# Side-chain changes in a minibinder against antibiotic biosynthesis monooxygenase

The target was antibiotic biosynthesis monooxygenase from Gammaproteobacteria.

Target sequence: MAVHVLLESKIKSGQADQAIAFIQQNLDNVRSFDGCSQVKVLFDEPKQTMLFDEIWNSPDHHQRYIESISKSGVMATLVGFLEAPPTVSYLYPSAL

Starting binder sequence: LVEKLIEVEKNPELLTIYRIIYYSRKEYRENGIIKYSEEELMEYAYELMILAEKAKKGDKKAKKEFLELWRKVLSGQ

Predicted complex (target, then binder):
């Protein structure tokens, strides 16, 4: 069963445009990664809070992606725009 | 260790922080090797996760402690 992955972050003051540009350069990579079927990037109005709304085939597929970008340095660069590492939640569809 | 791995799989934030610190340490980036045990790194990741949760709720002392530990862990100390 697919997993919905929510990653929430706070962007450092004044760095929203740079963070967005970096994310744009990397969206094709995440969207094409094995097991990824959706990535939406959402912001609050001031672009201080950022949410990745993702769907993956399994928690393991998502963690393989996290490991890949951690090895490559992409994650370190992304976290450099943030106040802290993102929070991560795994949510599953319900009958509701 | 196996129990800790099961808890990490059930706690994706913890696993994510662990992977970030595992691969972002200076010695890994320069040499491809991490000398410290997985348990030591997992303990750091857990502590960071707890501090981050408190900081999100407005705990300024926890935010300061988080940043200090984060810098220490990433520097390879």
């Amino acid at each position: 069963m697919a997993v919905h992955v929510l990653l929430e972050s706070k962007i450092k003051s004044g760095q929203a445009d740079q963070a967005i540009a970096f994310i744009q350069q990397n969206l094709d990579n995440v969207r094409s990664f094995d097991g990824c079927s959706q990535v939406k990037v959402l912001f609050d109005e001031p672009k201080q809070t950022m949410l990745f709304d993702e769907i993956w085939n399994s928690p393991d597929h998502h963690q393989r992606y996290i490991e890949s970008i951690s090895k490559s340095g992409v994650m370190a660069t992304l976290v450099g725009f943030l106040e802290a590492p993102p929070t991560v939640s795994y949510l599953y569809p319900s009958a509701l | 260790l196996v129990e800790k791995l099961i808890e990490v799989e059930k706690n994706p934030e913890l696993l994510t922080i662990y992977r970030i610190i595992y691969y972002s340490r200076k010695e890994y980036r320069e040499n491809g090797i991490i000398k410290y045990s997985e348990e030591e790194l997992m303990e750091y990741a857990y502590e960071l996760m707890i501090l981050a949760e408190k900081a999100k709720k407005g705990d300024k002392k926890a935010k300061k402690e988080f940043l200090e530990l984060w810098r220490k862990v990433l520097s390879g100390q």

All structures and binding outcomes described here were computed, and none was measured.

## Valine in place of Pro12

The first candidate put valine in place of Pro12, in the binder's second helix, and scored below the starting design. The proline had rested against target Tyr90, on a strand, whereas the valine version could not be placed reliably on the target. Proline restricts the backbone and offers a compact ring to an aromatic neighbor, and valine may have lost either advantage. The starting sequence remained the working design.

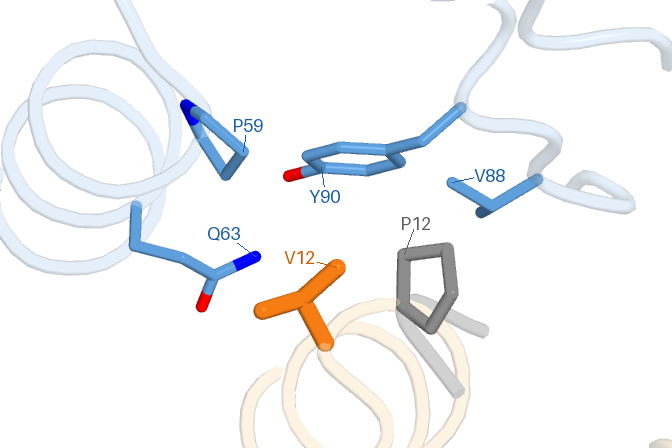
Valine in place of binder Pro12 near target Pro59, Gln63, Val88 and Tyr90, with the old side chain gray, the new one orange and target residues blue. In every panel, a dashed line is a polar contact in that particular model; the discussion ignores those that don't recur across predictions.

## Tyrosine in place of Glu27

With tyrosine in place of Glu27, farther along the second helix, the candidate scored far above the working design. The glutamate had made no consistent contact with the target. Tyrosine lay against target Gly73, in a loop, and Ala76, in a helix. These small residues leave a shallow surface that a flat ring can cover but that offers a carboxylate little, which probably explains the gain.

Binder Thr16 also gained contact with target Tyr90, and binder Ile17 with target Val88. Tyr27 was carried forward.

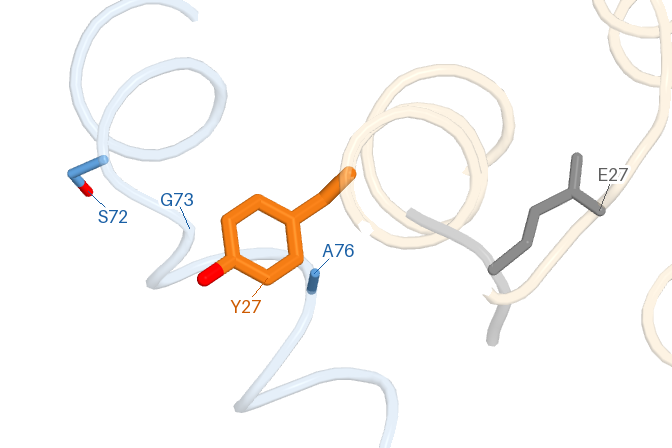
Tyrosine in place of binder Glu27 near target Ser72, Gly73 and Ala76, with the old binder laid onto the new pose.

## Glutamate in place of Ile21

Glutamate in place of Ile21, midway along the second helix, scored far below the working design and was dropped. Both side chains touched Pro85 in a target loop, but a proline ring cannot compensate a charged group for losing its surrounding water. That mismatch was a plausible cause. Binder Thr16 also lost its nonpolar contact with target Tyr90, and new contacts elsewhere, with target Ser89, Ala76 and Glu83, did not rescue the candidate.

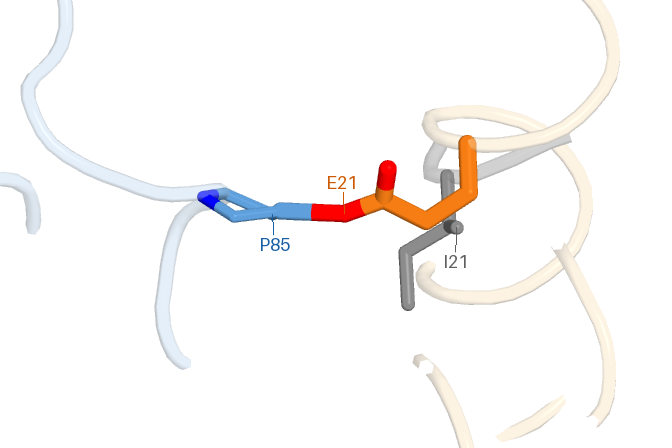
Glutamate in place of binder Ile21 beside target Pro85.

## Aspartate in place of Leu15

The candidate with aspartate in place of Leu15, also in the second helix, fell far below the working design. Leucine had leaned against Gln63 on a target helix, and with aspartate the predicted binding arrangement became uncertain. Aspartate is short, charged and a poor helix former, so it may have both removed useful nonpolar surface and unsettled the helix. Leu15 stayed.

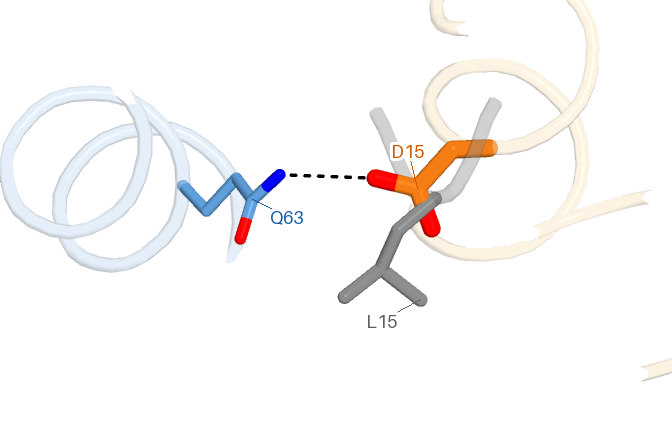
Aspartate in place of binder Leu15 beside target Gln63.

## Methionine in place of Ile20

Putting methionine in place of Ile20, in the middle of the second helix, left the candidate about level with the working design. Isoleucine touched target Met75 and Pro86, and the longer methionine kept both while reaching Leu7 on a target strand. Binder Glu13 gained contact with target Ser89, while binder Thr16 lost its nonpolar contact with target Tyr90. This hydrophobic patch appeared to accept either side chain, with no net reward for extra reach. Ile20 was retained.

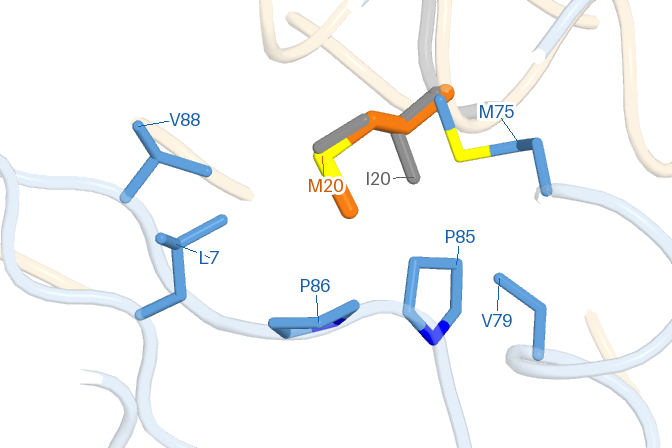
Methionine in place of binder Ile20 among target Leu7, Met75, Val79, Pro85, Pro86 and Val88.

## Histidine in place of Thr16

Histidine in place of Thr16, in the second helix, scored far below the working design. Threonine had hydrogen-bonded to target Gln63 and Tyr90 and nestled against Ile66, Val88 and Tyr90. Histidine still touched Ile66 and Val88 but formed neither hydrogen bond. Its bulky ring probably could not position a polar atom where the small hydroxyl had linked a target helix and strand. The change was discarded.

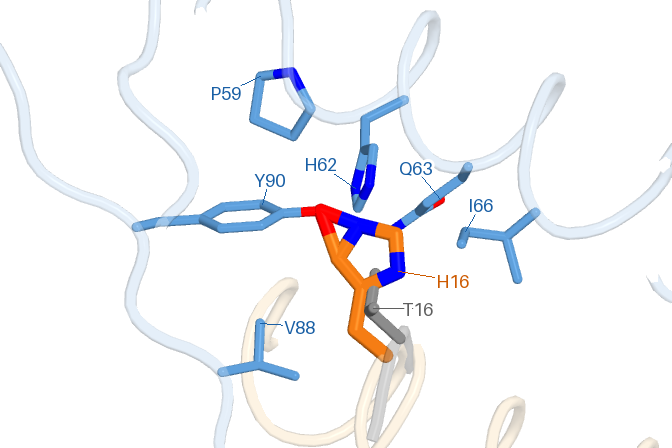
Histidine in place of binder Thr16 among target Pro59, His62, Gln63, Ile66, Val88 and Tyr90.

## Leucine in place of Trp70

A candidate carrying leucine in place of Trp70, in the binder's fourth helix, came in below the working design. Tryptophan had covered target Val79, Ala84 and Pro85, while leucine reached only the latter two. The broad indole ring seemed better suited to spanning the end of this target helix and the loop after it. Although binder Glu13 picked up target Ser89, Trp70 stayed.

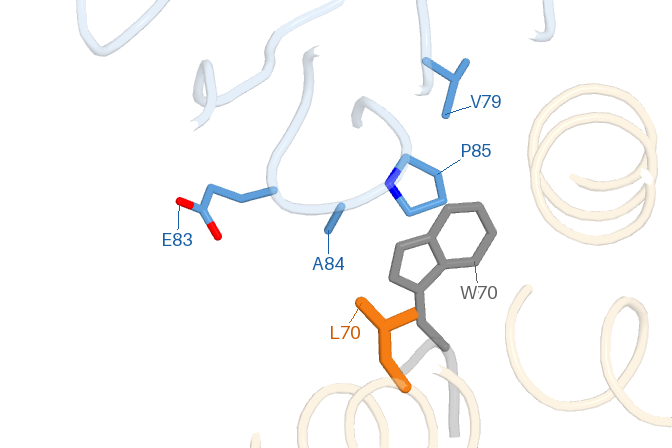
Leucine in place of binder Trp70 near target Val79, Glu83, Ala84 and Pro85.

## Glycine in place of Pro12

Glycine in place of Pro12, early in the second helix, scored far below the working design and was set aside. In that design, proline touched target Pro59 and Tyr90, with a backbone hydrogen bond to target Gln63. The glycine candidate yielded no dependable model of the complex. Glycine removes the ring and frees the backbone, so this result and the valine one together suggested a need for proline's shape, its rigidity or both.

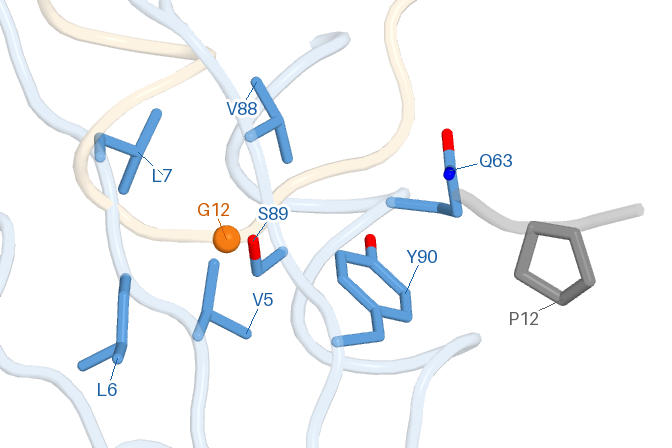
Glycine in place of binder Pro12, laid onto the earlier design's pose, with target Val5, Leu6, Leu7, Gln63, Val88, Ser89 and Tyr90.

## Lysine in place of Ser24

With lysine in place of Ser24, in the second helix, the candidate landed far below the working design. Serine had fitted against Val79 on a target helix, but the lysine version had no clear predicted placement. A long, charged side chain may have been hard to accommodate against this nonpolar spot, though size and charge could not be separated. Ser24 was kept.

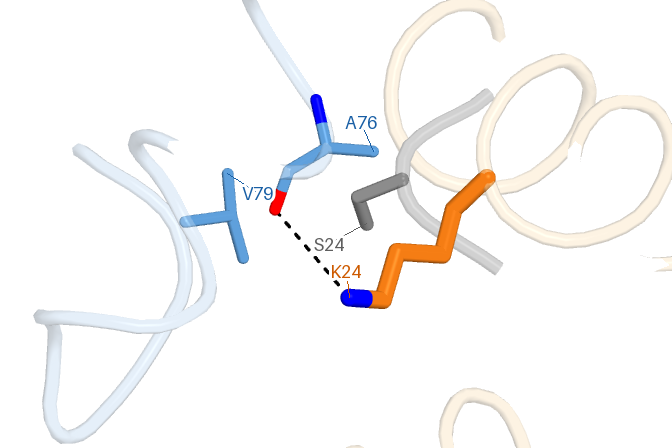
Lysine in place of binder Ser24 near target Ala76 and Val79.

## Methionine in place of Glu13

Methionine in place of Glu13, early in the second helix, also scored far below the working design. Glutamate had lain against target Tyr90 and hydrogen-bonded to its backbone. With methionine, how the proteins met was left unresolved. Methionine has similar reach but is a poor hydrogen-bond acceptor, which pointed to the backbone bond as the important loss. The change was not adopted.

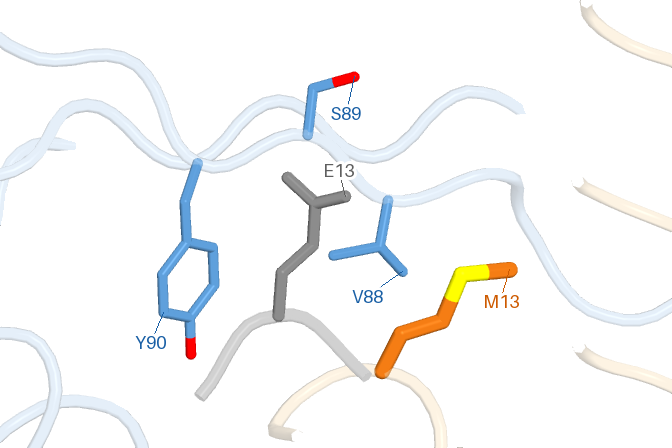
Methionine in place of binder Glu13, laid onto the earlier design's pose, with target Val88, Ser89 and Tyr90.

## Arginine in place of Glu13

Arginine in place of Glu13 left the candidate far below the working design, and it was rejected. Arginine made no lasting target contact, and the binder settled in a different position. Binder Thr16 lost its nonpolar contact with target Tyr90, and binder Arg19 its contact with target Ile66. Lys56, in the binder's third helix, also lost a hydrogen bond to the backbone of target Val88. Arginine's side chain donates hydrogen bonds, so it probably could not replace glutamate as an acceptor at the Tyr90 backbone.

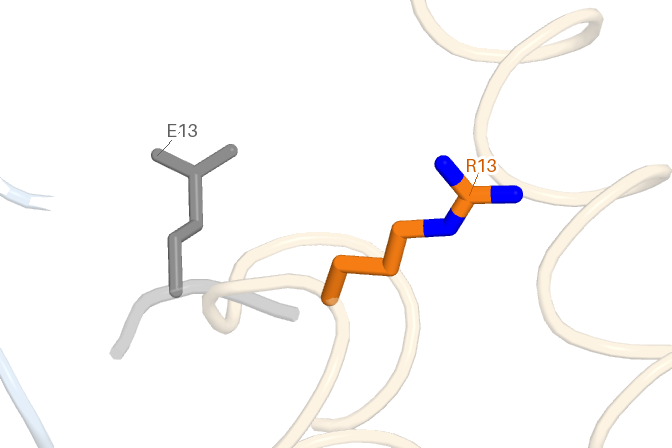
Arginine in place of binder Glu13, with the old binder laid onto the new pose and no target residue close enough to draw.

## Aspartate in place of Glu13

The candidate with aspartate in place of Glu13 scored far below the working design as well. Aspartate kept the negative charge, yet no trustworthy binding arrangement emerged. Being one carbon shorter, it may have fallen short of the target Tyr90 backbone. The three replacements suggested that this position needed both an acceptor and enough length to deliver it. Glu13 remained.

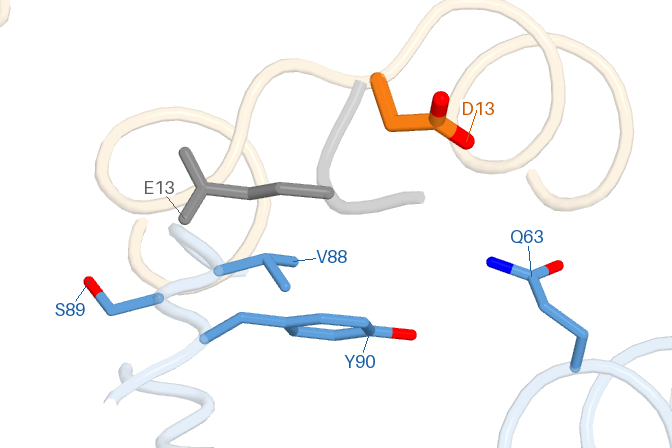
Aspartate in place of binder Glu13, laid onto the earlier design's pose, with target Gln63, Val88, Ser89 and Tyr90.

## Glutamine in place of Asn31

Glutamine in place of Asn31, late in the second helix, scored above the working design. Neither residue touched the target consistently. Binder Glu13 gained contact with target Ser89, but that had also appeared in candidates that did not improve, so the contacts did not explain the result. Glutamine's greater preference for helices was one possible reason. Gln31 joined Tyr27 in the working design.

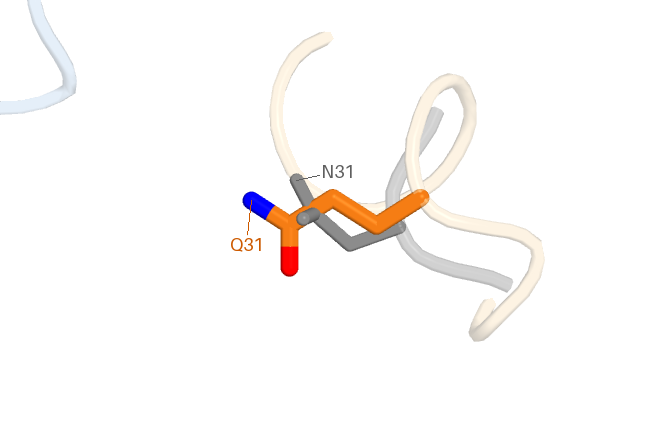
Glutamine in place of binder Asn31, with no target residue close enough to draw.

## Tyrosine in place of Leu15

With tyrosine in place of Leu15, the candidate scored roughly even with the working design. The ring only grazed target Gln63, where leucine had made fuller contact. Binder Arg19 gained a salt bridge to target Glu67 but lost its hydrogen bond to target Gln63, and both it and binder Thr16 lost contact with target Ile66. Compared with the aspartate result, this suggested that a large uncharged residue was acceptable here, even without close contact. Leu15 was retained.

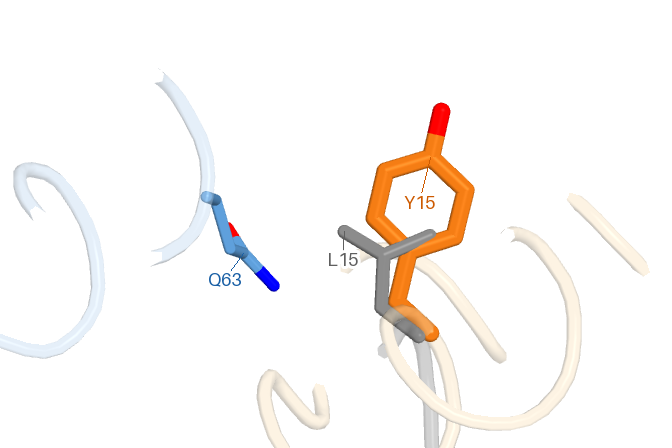
Tyrosine in place of binder Leu15 beside target Gln63.

## Serine in place of Thr16

Serine in place of Thr16 scored about the same as the working design. It kept the hydrogen bonds to target Gln63 and Tyr90 and still touched the Tyr90 side of the site, but without threonine's methyl group it lost target Ile66 and Val88. Histidine had done the reverse and scored far below, so a small hydroxyl making both bonds appeared to matter more than those nonpolar contacts. Thr16 stayed.

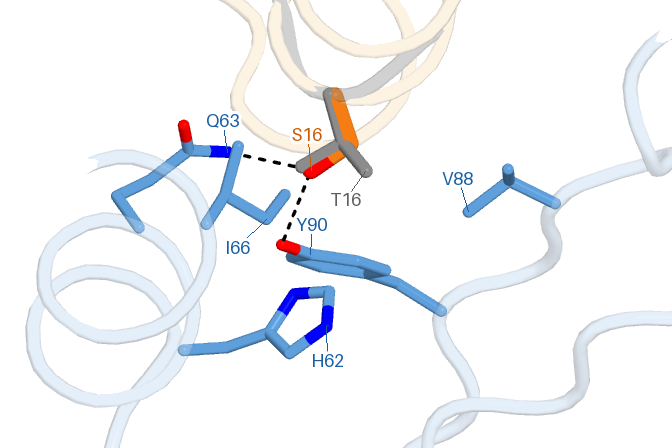
Serine in place of binder Thr16 among target His62, Gln63, Ile66, Val88 and Tyr90.

## Phenylalanine in place of Ile21

Phenylalanine in place of Ile21 put the candidate below the working design. Like isoleucine, it touched target Pro85, and binder Tyr28 gained a hydrogen bond to the backbone of target Ala76. However, binder Glu13 lost contact with target Val88 and Ser89, and binder Thr16 with target Ile66. The larger ring may have nudged the helix off its seat. Since glutamate had also scored lower, the position seemed to favor a nonpolar residue of moderate size, and Ile21 was kept.

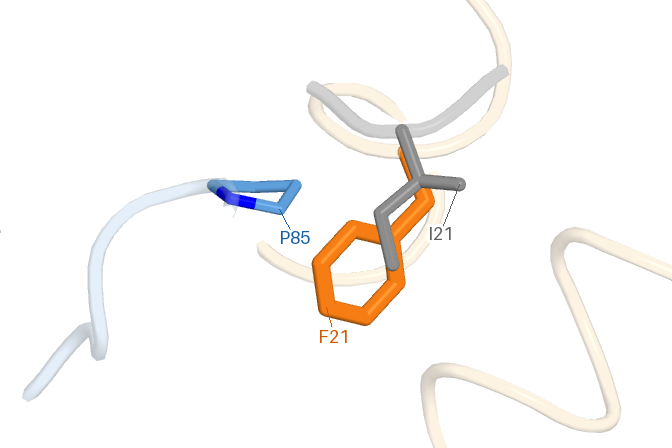
Phenylalanine in place of binder Ile21 beside target Pro85.

## Glutamate in place of Leu74

The candidate with glutamate in place of Leu74, near the end of the fourth helix, scored above the working design. Leucine had no regular partner on the target, whereas glutamate formed a salt bridge with Lys12 in a target loop. Exchanging a hydrophobic residue that contributed no contact for a complementary charge likely accounted for the gain in predicted binding. Glu74 was carried forward.

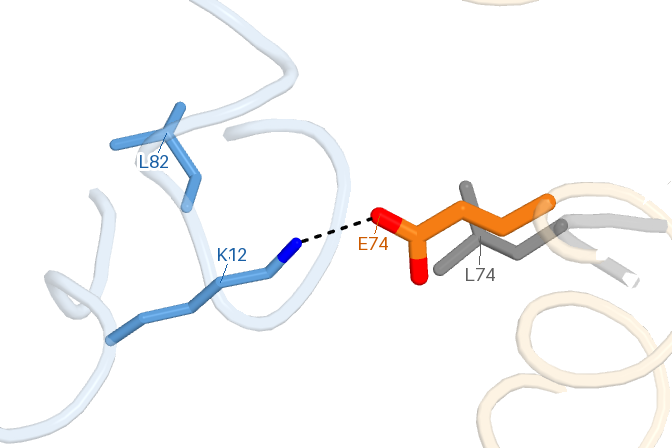
Glutamate in place of binder Leu74 near target Lys12 and Leu82.

## Tyrosine in place of Phe66

Tyrosine in place of Phe66, in the fourth helix, scored on a par with the working design. Phenylalanine touched target Pro85, while tyrosine touched the neighboring Ala84. Either ring seemed able to cover part of this loop, and the added hydroxyl brought no evident benefit. Phe66 remained.

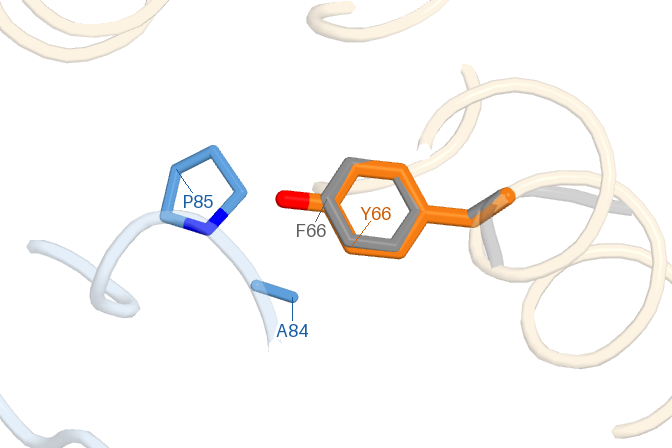
Tyrosine in place of binder Phe66 near target Ala84 and Pro85.

## The resulting design

The best design carried tyrosine in place of Glu27, glutamine in place of Asn31 and glutamate in place of Leu74. It scored far above the starting design, and its interface was predicted with confidence.

Final binder sequence: LVEKLIEVEKNPELLTIYRIIYYSRKYYREQGIIKYSEEELMEYAYELMILAEKAKKGDKKAKKEFLELWRKVESGQ

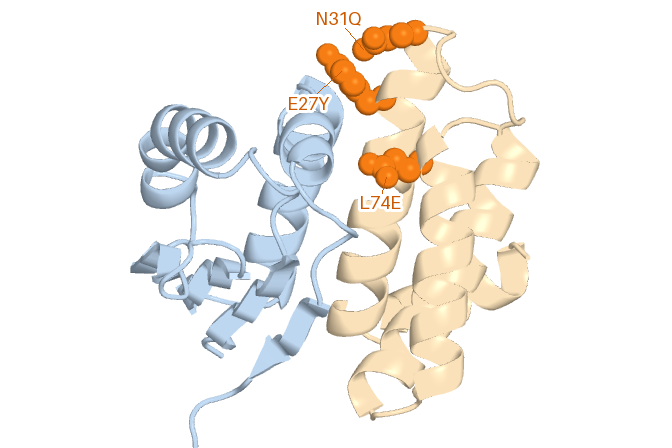
The whole final complex, with the target pale blue, the binder pale orange and the side chains that differ from the start as orange spheres.

## What the predictions favored for this target

The binder's second helix carried most of the modelled interface. Around target Gln63 and the strand from Val88 to Tyr90, the predictions favored precise geometry: proline at binder position 12, glutamate at 13 to reach the Tyr90 backbone, and threonine or serine at 16 to bond with Gln63 and Tyr90. Leucine or tyrosine served at 15, and binder Ile17, Arg19 and Lys56 supplied supporting contacts.

Farther along, the predictions favored covering the target's nonpolar surface with side chains sized to fit. That meant isoleucine or methionine at binder position 20 against target Met75 and Pro86, isoleucine at 21 against Pro85, a small serine at 24 against Val79, and tyrosine at 27 over Gly73 and Ala76. Glutamine at 31 helped without a direct contact. On the fourth helix, they favored phenylalanine or tyrosine at 66 and tryptophan at 70 over the target's Ala84–Pro85 loop, with glutamate at 74 facing target Lys12.

The predictions argued against replacing binder Pro12 or Glu13, introducing the charged residues tried at 15, 21 and 24, placing bulky rings at 16 or 21, and shrinking Trp70. All three helpful changes came at binder positions that had lacked a consistent target contact, while changes to established contacts at best broke even.